Ranking nanobody mutants against a copper(I)-binding protein

Target, a copper(I)-binding protein: MNRVLRTALAAAILIVTPAFAHNGVVHLGPLNISVPFTRATLPNAPVGGGFFTVENTGTEADRLVSASSSVAKDIQIHSMAMEGDVMKMRELPDGLEIPAGETVVLSPGGFHLMFMGLNQAFVEGETVTVTLTFEKAGTVDVVLPVMTSAADAPAASEHAH

Starting nanobody (VHH), 125 residues: EVQLVESGGGVVQPGGSLRLSCAASGFTVSNYLMYWYRQAAGIERELIASIDILDYKFYVDSVKGRFTISRDNSENTMYLQMNSLRAEDTGLYYCAKAKRPYTPDLVSASDILYWGQGTLVTVSS

Predicted structure:
Amino acid sequence: MNRVLRTALAAAILIVTPAFAHNGVVHLGPLNISVPFTRATLPNAPVGGGFFTVENTGTEADRLVSASSSVAKDIQIHSMAMEGDVMKMRELPDGLEIPAGETVVLSPGGFHLMFMGLNQAFVEGETVTVTLTFEKAGTVDVVLPVMTSAADAPAASEHAH
Amino acid sequence: EVQLVESGGGVVQPGGSLRLSCAASGFTVSNYLMYWYRQAAGIERELIASIDILDYKFYVDSVKGRFTISRDNSENTMYLQMNSLRAEDTGLYYCAKAKRPYTPDLVSASDILYWGQGTLVTVSS
Repeated sequence: MNRVLRTALAAAILIVTPAFAHNGVVHLGPLNISVPFTRATLPNAPVGGGFFTVENTGTEADRLVSASSSVAKDIQIHSMAMEGDVMKMRELPDGLEIPAGETVVLSPGGFHLMFMGLNQAFVEGETVTVTLTFEKAGTVDVVLPVMTSAADAPAASEHAH
Repeated sequence: EVQLVESGGGVVQPGGSLRLSCAASGFTVSNYLMYWYRQAAGIERELIASIDILDYKFYVDSVKGRFTISRDNSENTMYLQMNSLRAEDTGLYYCAKAKRPYTPDLVSASDILYWGQGTLVTVSS
């Protein structure tokens, strides 16, 4: 009778995923990616959000240049800004700079990922995986827990469940 | 054909409450940035609240904590709950819709928004 180890070693891909989430921080070179989440969507929602914090502990600026996920046709990097008397949501076609020694927050109402052309709803309690590409640090997968549809900044959220 | 029909305005005492509705047709409210504006007599229309397609809610300081923007996709309707009303809240209240899910750079303000007809709120004091 085989012990579970061979099957568990095939699930080592799964172990890699939990190990990256063990302390809640994903490391990519000098970048520390933390507090990942998304909000639950309505059935048939055309879009979803993606949120996280990026700390750059390095001496050179980096840039989040693209993101992708199997749950969406495309992902754009967006900002919210008041322009005149209109609150506008805009794509950042050149990506989002992460200055050396600084922390950049992607949050509702600020910088964020916009998942476009969803092929599934985001259901509270599940996860969404996004692949982030940084100009200098490279590429990494980040797991976004799906929180309530009203989830806000993690410290300000009314119970991160 | 986009239509926005506001309702729920009326006359109310200071400290009172009203709930405004913006019934939409020709589009799905949850797919667009949606706004509430107000216009007092002789003054330019001002943004007071917005709700984006990710359900982020923005309020100007003068209404923060008193007004709540929301929407109900099953009714295709946006709401503004107005509590603790004051005389300076008197005005014509408009809902508005962004013309596109994203606003392209370099377009005029008139190309950005569709407007409703407005509903009058009077706070008598």

The site lay mostly on the target's β-strands and was rich in methionine, including Met80, Met82, Met87, Met89 and Met114, with the charged Asp85, Lys88 and Arg90 nearby. The nanobody met it with all three binding loops (CDR1, CDR2 and CDR3) and part of its framework. Numbering runs sequentially along each chain and follows no antibody scheme.

Every structure and every verdict on binding here came from computation, not from experiment. Each mutant was compared with the parent sequence, meaning the best design up to that point, and all mutations were in the binder.

1. Ser50Asp+Asp105Glu changed a CDR2 serine that grazed target Met87 and a CDR3 aspartate that grazed target Arg90. The mutant ranked lower and was set aside. It could not be placed reliably on the target, so its contacts were unknown. A carboxylate beside a nonpolar methionine may have been costly, but the effects of the two mutations could not be separated.

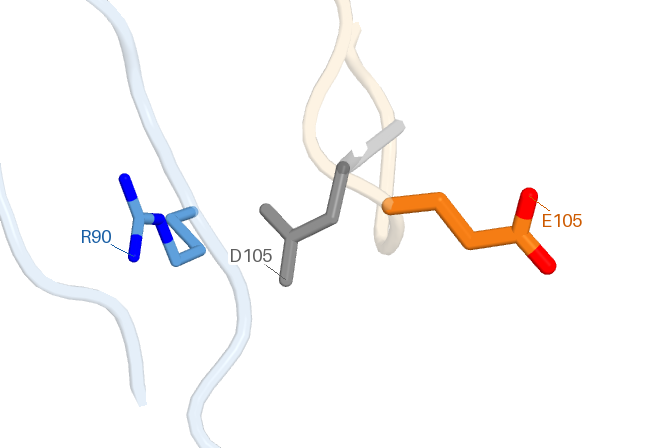
Asp105Glu is shown beside target Arg90, with the old side chain gray, the new one orange and the target residue blue. Here and below, any dashes link polar atoms that lie close in one sampled model; the description keeps to bonds found in a majority of the models.

2. Ser50Val+Ile53Pro replaced the same serine, along with a CDR2 isoleucine that rested against target Val47, Met89 and Met114. Predicted affinity increased, and both mutations entered the parent sequence. Val50 now sat against target Met87, as did binder Leu33, while Pro53 only brushed target Val47 and Met89. A small hydrophobic group plausibly suited the methionine better than a hydroxyl, and proline may have stiffened the loop, though neither mutation was tested alone.

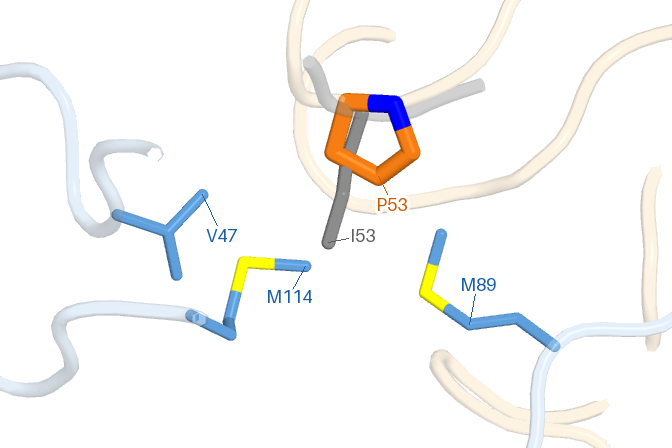
Ile53Pro is shown with target Val47, Met89 and Met114.

3. Val50Trp+Val107Trp exchanged the valine lying against target Met87 and a CDR3 valine whose backbone hydrogen-bonded to target Lys88. The result was a large predicted loss, and both valines stayed. No dependable arrangement of the complex emerged. Tryptophan's double ring is much larger than valine's side chain and may have overcrowded either position or both.

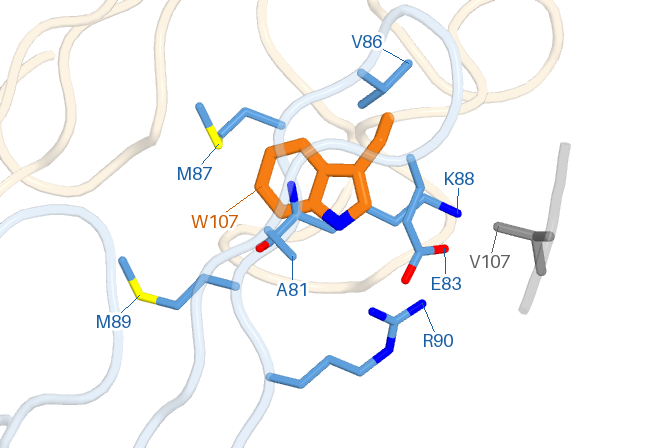
Val107Trp is laid onto the parent's pose, among target residues including Val86, Met87, Lys88 and Met89.

4. Val107Gly removed the side chain from the residue whose backbone bonded to target Lys88. This mutant ranked far lower and was dropped, with its position on the target left uncertain. Glycine can make the same backbone hydrogen bond in principle, but it gives the chain much more freedom. Valine may therefore have helped hold CDR3 in a shape that presented the bond.

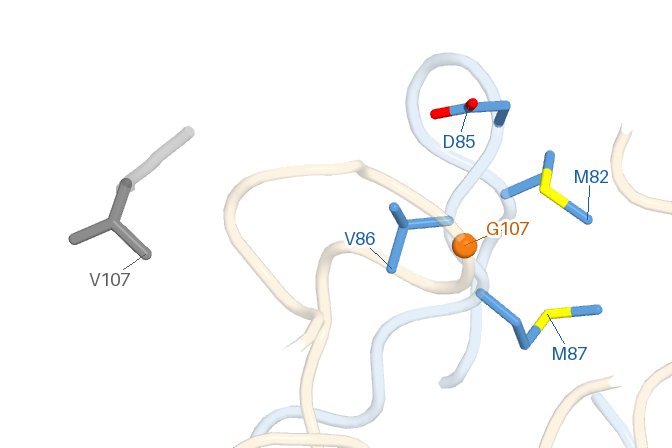
Val107Gly is overlaid on the parent's pose, with target Met82, Asp85, Val86 and Met87.

5. Asn31Gly took away a CDR1 side chain that made only glancing contact with target Pro46. It brought a predicted gain and was carried forward. Gly31 remained just as marginal a contact, but over in CDR3, binder Tyr102 now leaned on target Gln76 and hydrogen-bonded to it. The local contacts did not explain the gain; glycine perhaps let the neighboring loops settle differently.

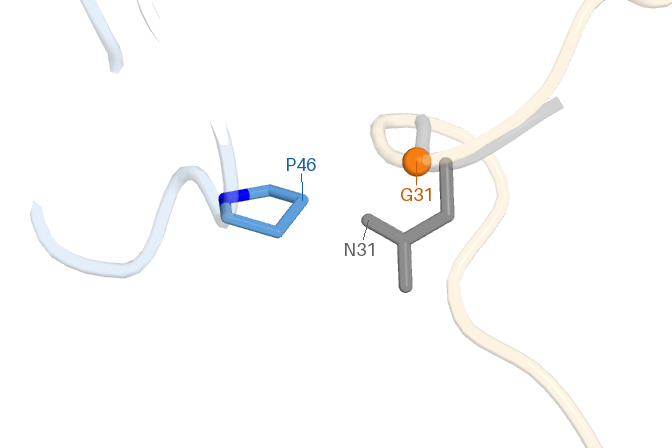
Asn31Gly is shown next to target Pro46.

6. Asp52Met altered a CDR2 aspartate that nestled against target Met80 and Met89. Predicted affinity decreased sharply, so Asp52 was retained. The modelled complex was too uncertain to show new contacts. Methionine might seem a natural partner for other methionines, but a short aspartate can stabilize a turn by accepting hydrogen bonds from its own loop. Losing that support, or adding length, could have caused the decrease.

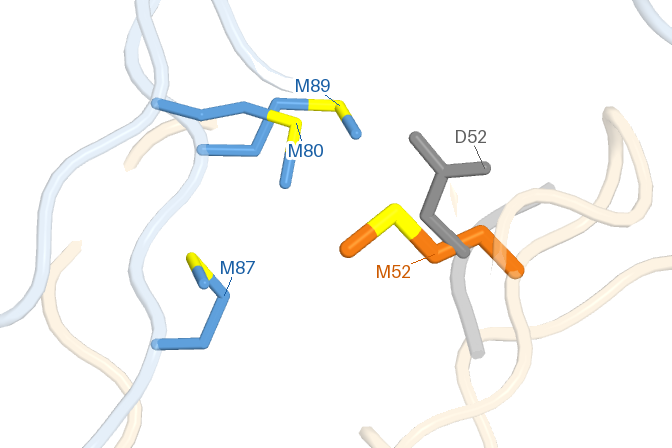
Asp52Met is shown with target Met80, Met87 and Met89.

7. Leu113Phe put an aromatic ring at a CDR3 position that only just reached target Val86. The ranking was essentially unchanged, and the parent sequence stood. Phe113 made fuller contact with that valine, and binder Asp105 met target Arg90. However, binder Tyr35 and Ile112 lost their packing against target Val86, as did binder Tyr102 against target Gln76. The ring apparently redistributed contact without a net benefit.

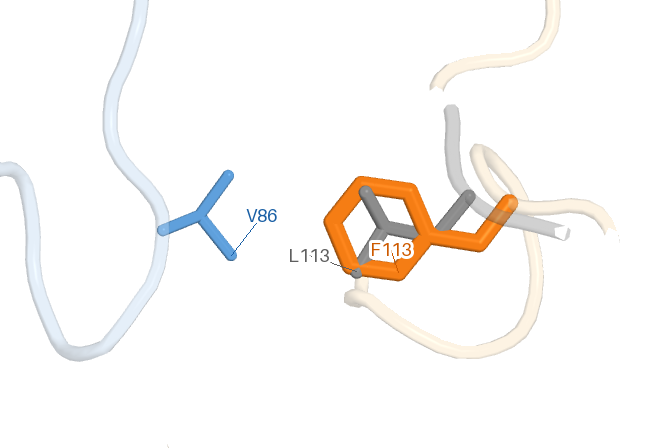
Leu113Phe is shown beside target Val86.

8. Ile112Tyr changed a CDR3 residue that lay against target Val86 and Lys88. The mutant ranked higher and became the parent sequence. Tyr112 kept the lysine contact, binder Tyr56 reached target Met87, and binder Thr103 and Leu106 met target Arg90, although binder Leu33 drew away from Met87. A flat ring suits the long hydrocarbon stem of lysine, and that fit, together with the surrounding adjustments, may explain the result.

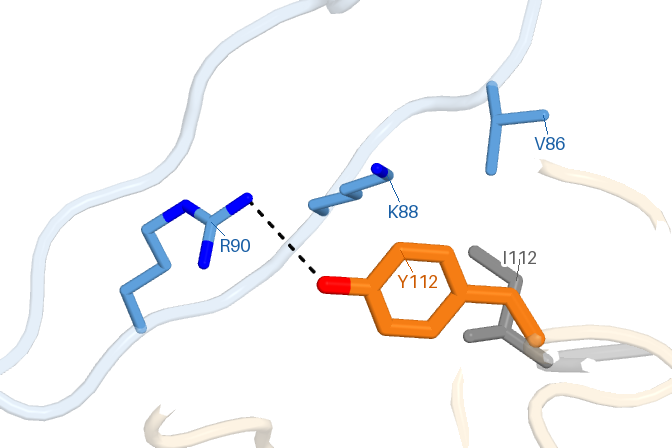
Ile112Tyr is shown with target Val86, Lys88 and Arg90.

9. Pro53Ala+Tyr102Phe replaced the proline that skimmed target Val47 and Met89, and the tyrosine that hydrogen-bonded to target Gln76 while contacting it, His78, Met89 and Glu91. A predicted loss followed, and neither mutation was kept. Phe102 preserved the ring contacts but had no hydroxyl for the hydrogen bond, and Ala53 only grazed target Val47. Binder Leu54 and Leu106 lost their packing with target Phe51 and Arg90 respectively, and binder Asn73 lost a hydrogen bond to the backbone of target Pro43. The missing hydroxyl, a looser CDR2 or both could have been responsible.

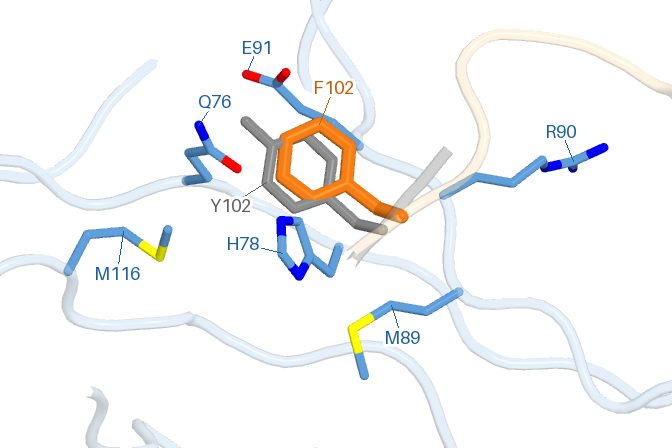
Tyr102Phe is shown among target residues including Gln76, His78, Met89 and Glu91.

10. Val50Ile added one carbon to the side chain resting on target Met87. Predicted affinity decreased, and valine remained. Ile50 reached both Met82 and Met87 of the target, and binder Tyr37 closed on target Asp85. Meanwhile, binder Tyr35 and Tyr56 lost their packing with Met87, and binder Leu33 with target Met89. The extra bulk seemed to displace its neighbors, suggesting little spare room here.

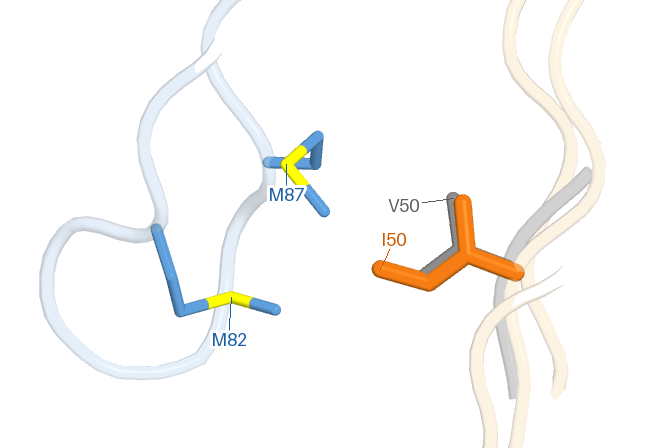
Val50Ile is shown with target Met82 and Met87.

11. Leu106Ser swapped a CDR3 leucine lying along target Arg90 for a small polar residue. The mutant ranked about level with the parent sequence and was not adopted. Ser106 merely brushed target Lys88, while binder Leu33 took over from binder Tyr56 against target Met87. The leucine's contact with arginine evidently contributed little, or was easily compensated.

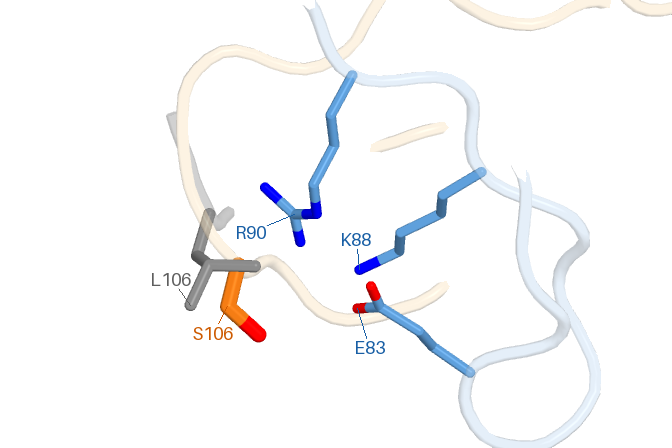
Leu106Ser is shown near target Glu83, Lys88 and Arg90.

12. Phe58Asn substituted a small amide for the CDR2 ring that covered target Met82 and Met87. The predicted loss was large, and phenylalanine stayed. Asn58 scarcely reached Met87, binder Tyr56 also withdrew from that residue, and binder Leu113 lost its packing with target Val86. Methionine's polarizable sulfur interacts well with aromatic rings, and a short polar group probably could not replace that surface.

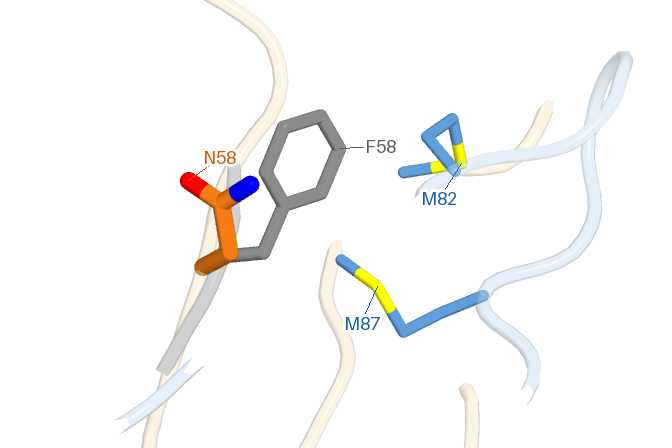
Phe58Asn is shown with target Met82 and Met87.

13. Phe58Ile replaced the same ring, over target Met82 and Met87, with a branched hydrocarbon. This mutant also ranked far lower and was discarded. Ile58 still contacted both methionines, binder Leu33 gained target Met87, and binder Pro53 gained target Met89 and Met114, but binder Tyr56 lost target Met80 and Met87. Taken with the asparagine result, this suggested that position 58 depended on the ring's shape or aromatic character as well as its hydrophobicity.

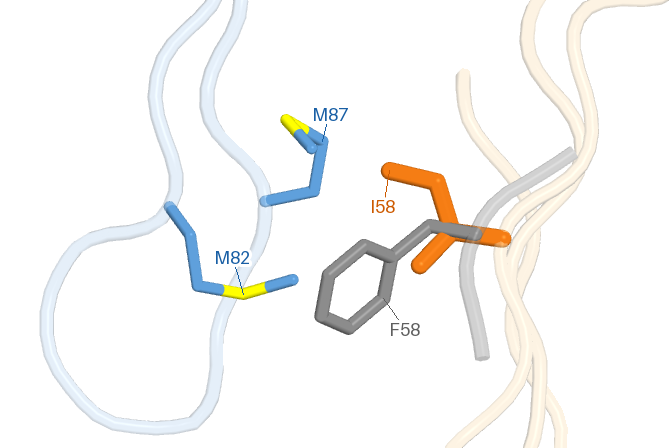
Phe58Ile is shown beside target Met82 and Met87.

14. Pro104Val changed a CDR3 proline in faint contact with target Arg90. Predicted affinity increased, and the mutation joined the parent sequence. Val104 settled against target Pro93, and binder Tyr112 formed a hydrogen bond to the backbone of target Met89. In exchange, binder Thr103 and Leu106 gave up their packing with target Arg90, and binder Asn73 its bond to the backbone of target Pro43. Releasing proline's constraint may have let the loop fit the strand better while adding a nonpolar contact.

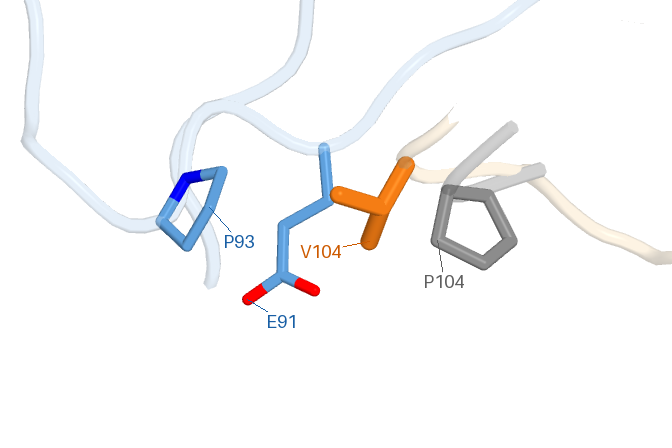
Pro104Val is shown with target Glu91 and Pro93.

15. Leu106Glu introduced a negative charge where leucine now lightly touched target Glu83 and Arg90. Predicted affinity held roughly steady, and leucine was retained. Glu106 formed a salt bridge with the arginine but also sat near the like charge of target Glu83, and binder Tyr56 lost its contact with target Met87. Attraction and repulsion may have roughly cancelled.

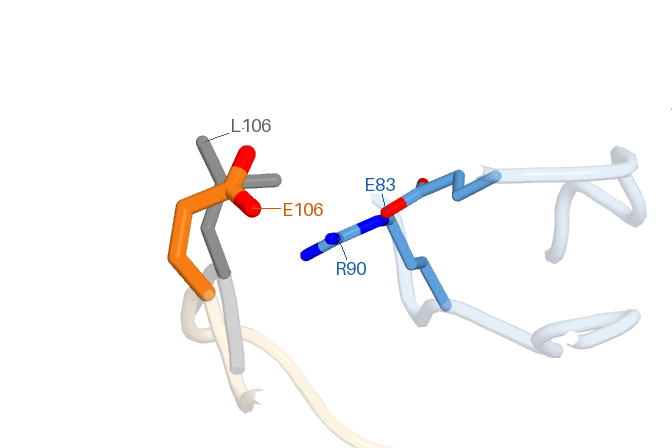
Leu106Glu is shown with target Glu83, Lys88 and Arg90.

16. Leu106Tyr placed a large ring at that same position on the fringe of target Glu83 and Arg90. There was no clear predicted gain or loss, so the parent sequence stood. Tyr106 made only passing contact with target Glu83, Lys88 and Arg90. Since serine, glutamate and tyrosine all ranked much like leucine, this position appeared peripheral.

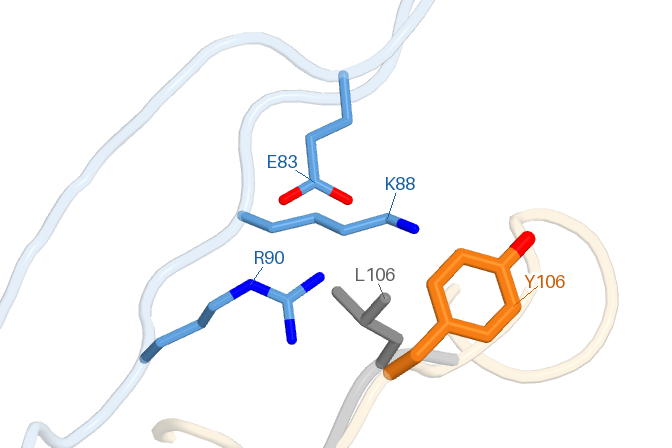
Leu106Tyr is shown alongside target Glu83, Lys88 and Arg90.

17. Pro101Asn altered a CDR3 proline that just reached target Met89. The mutant ranked lower, and proline was kept. Asn101 touched that methionine equally lightly, but binder Tyr112 lost its hydrogen bond to the methionine's backbone. This proline probably acted indirectly, by shaping the loop that positioned the tyrosine.

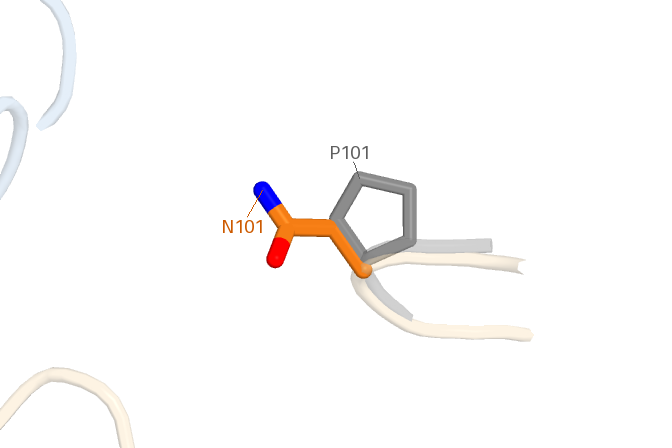
Pro101Asn is shown with no target residue close enough to be drawn.

The best design overall was mutant 14, which carried Asn31Gly+Ser50Val+Ile53Pro+Pro104Val+Ile112Tyr. It ranked far higher than the starting nanobody, and its interface was predicted with confidence.

Final sequence: EVQLVESGGGVVQPGGSLRLSCAASGFTVSGYLMYWYRQAAGIERELIAVIDPLDYKFYVDSVKGRFTISRDNSENTMYLQMNSLRAEDTGLYYCAKAKRPYTVDLVSASDYLYWGQGTLVTVSS

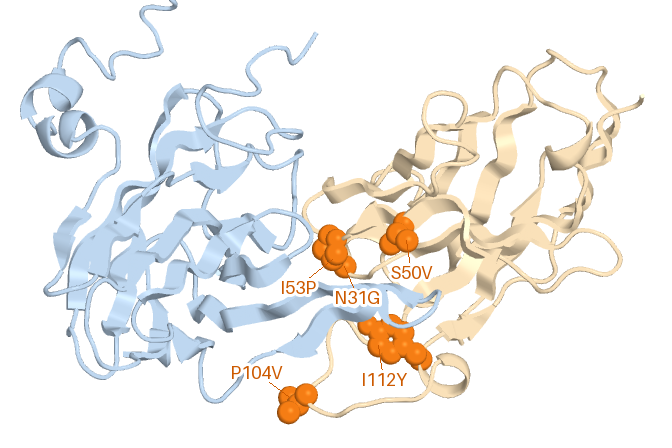
The whole final complex is shown with the target pale blue, the binder pale orange and the side chains that differ from the start as orange spheres.

Against this target, the predictions favored a closely fitted, largely nonpolar cover for the methionines. On the binder, that meant an aromatic ring at 58, a compact valine at 50 and the short aspartate at 52, supported by Leu33, Tyr35, Leu47, Leu54 and Tyr56. Val50 was favored together with Pro53, and glycine was preferred to asparagine at 31.

They also favored tyrosines that supplied hydrogen bonds around this core. Binder Tyr35, Tyr37 and Tyr112 bonded to the target backbone at Met87, Asp85 and Met89 respectively, and binder Tyr102 bonded to target Gln76. The binder's own backbone joined in, with Leu54 and Asp55 bonding to target Arg39, Thr103 to target Met89 and Glu91, and Val107 to target Lys88. CDR3 fared best with proline at 101 and valines at 104 and 107, whereas the substitutions tried at 106 and 113 made little difference.

The predictions argued against extra bulk at 50, methionine at 52, removing the ring at 58, asparagine at 101 and glycine at 107. Charge at 50, tryptophan at 107 and loss of the hydroxyl at 102 were also suspect, although each was tested only alongside another mutation. A new contact or salt bridge did not by itself raise predicted affinity; each had to be weighed against what its neighbors lost.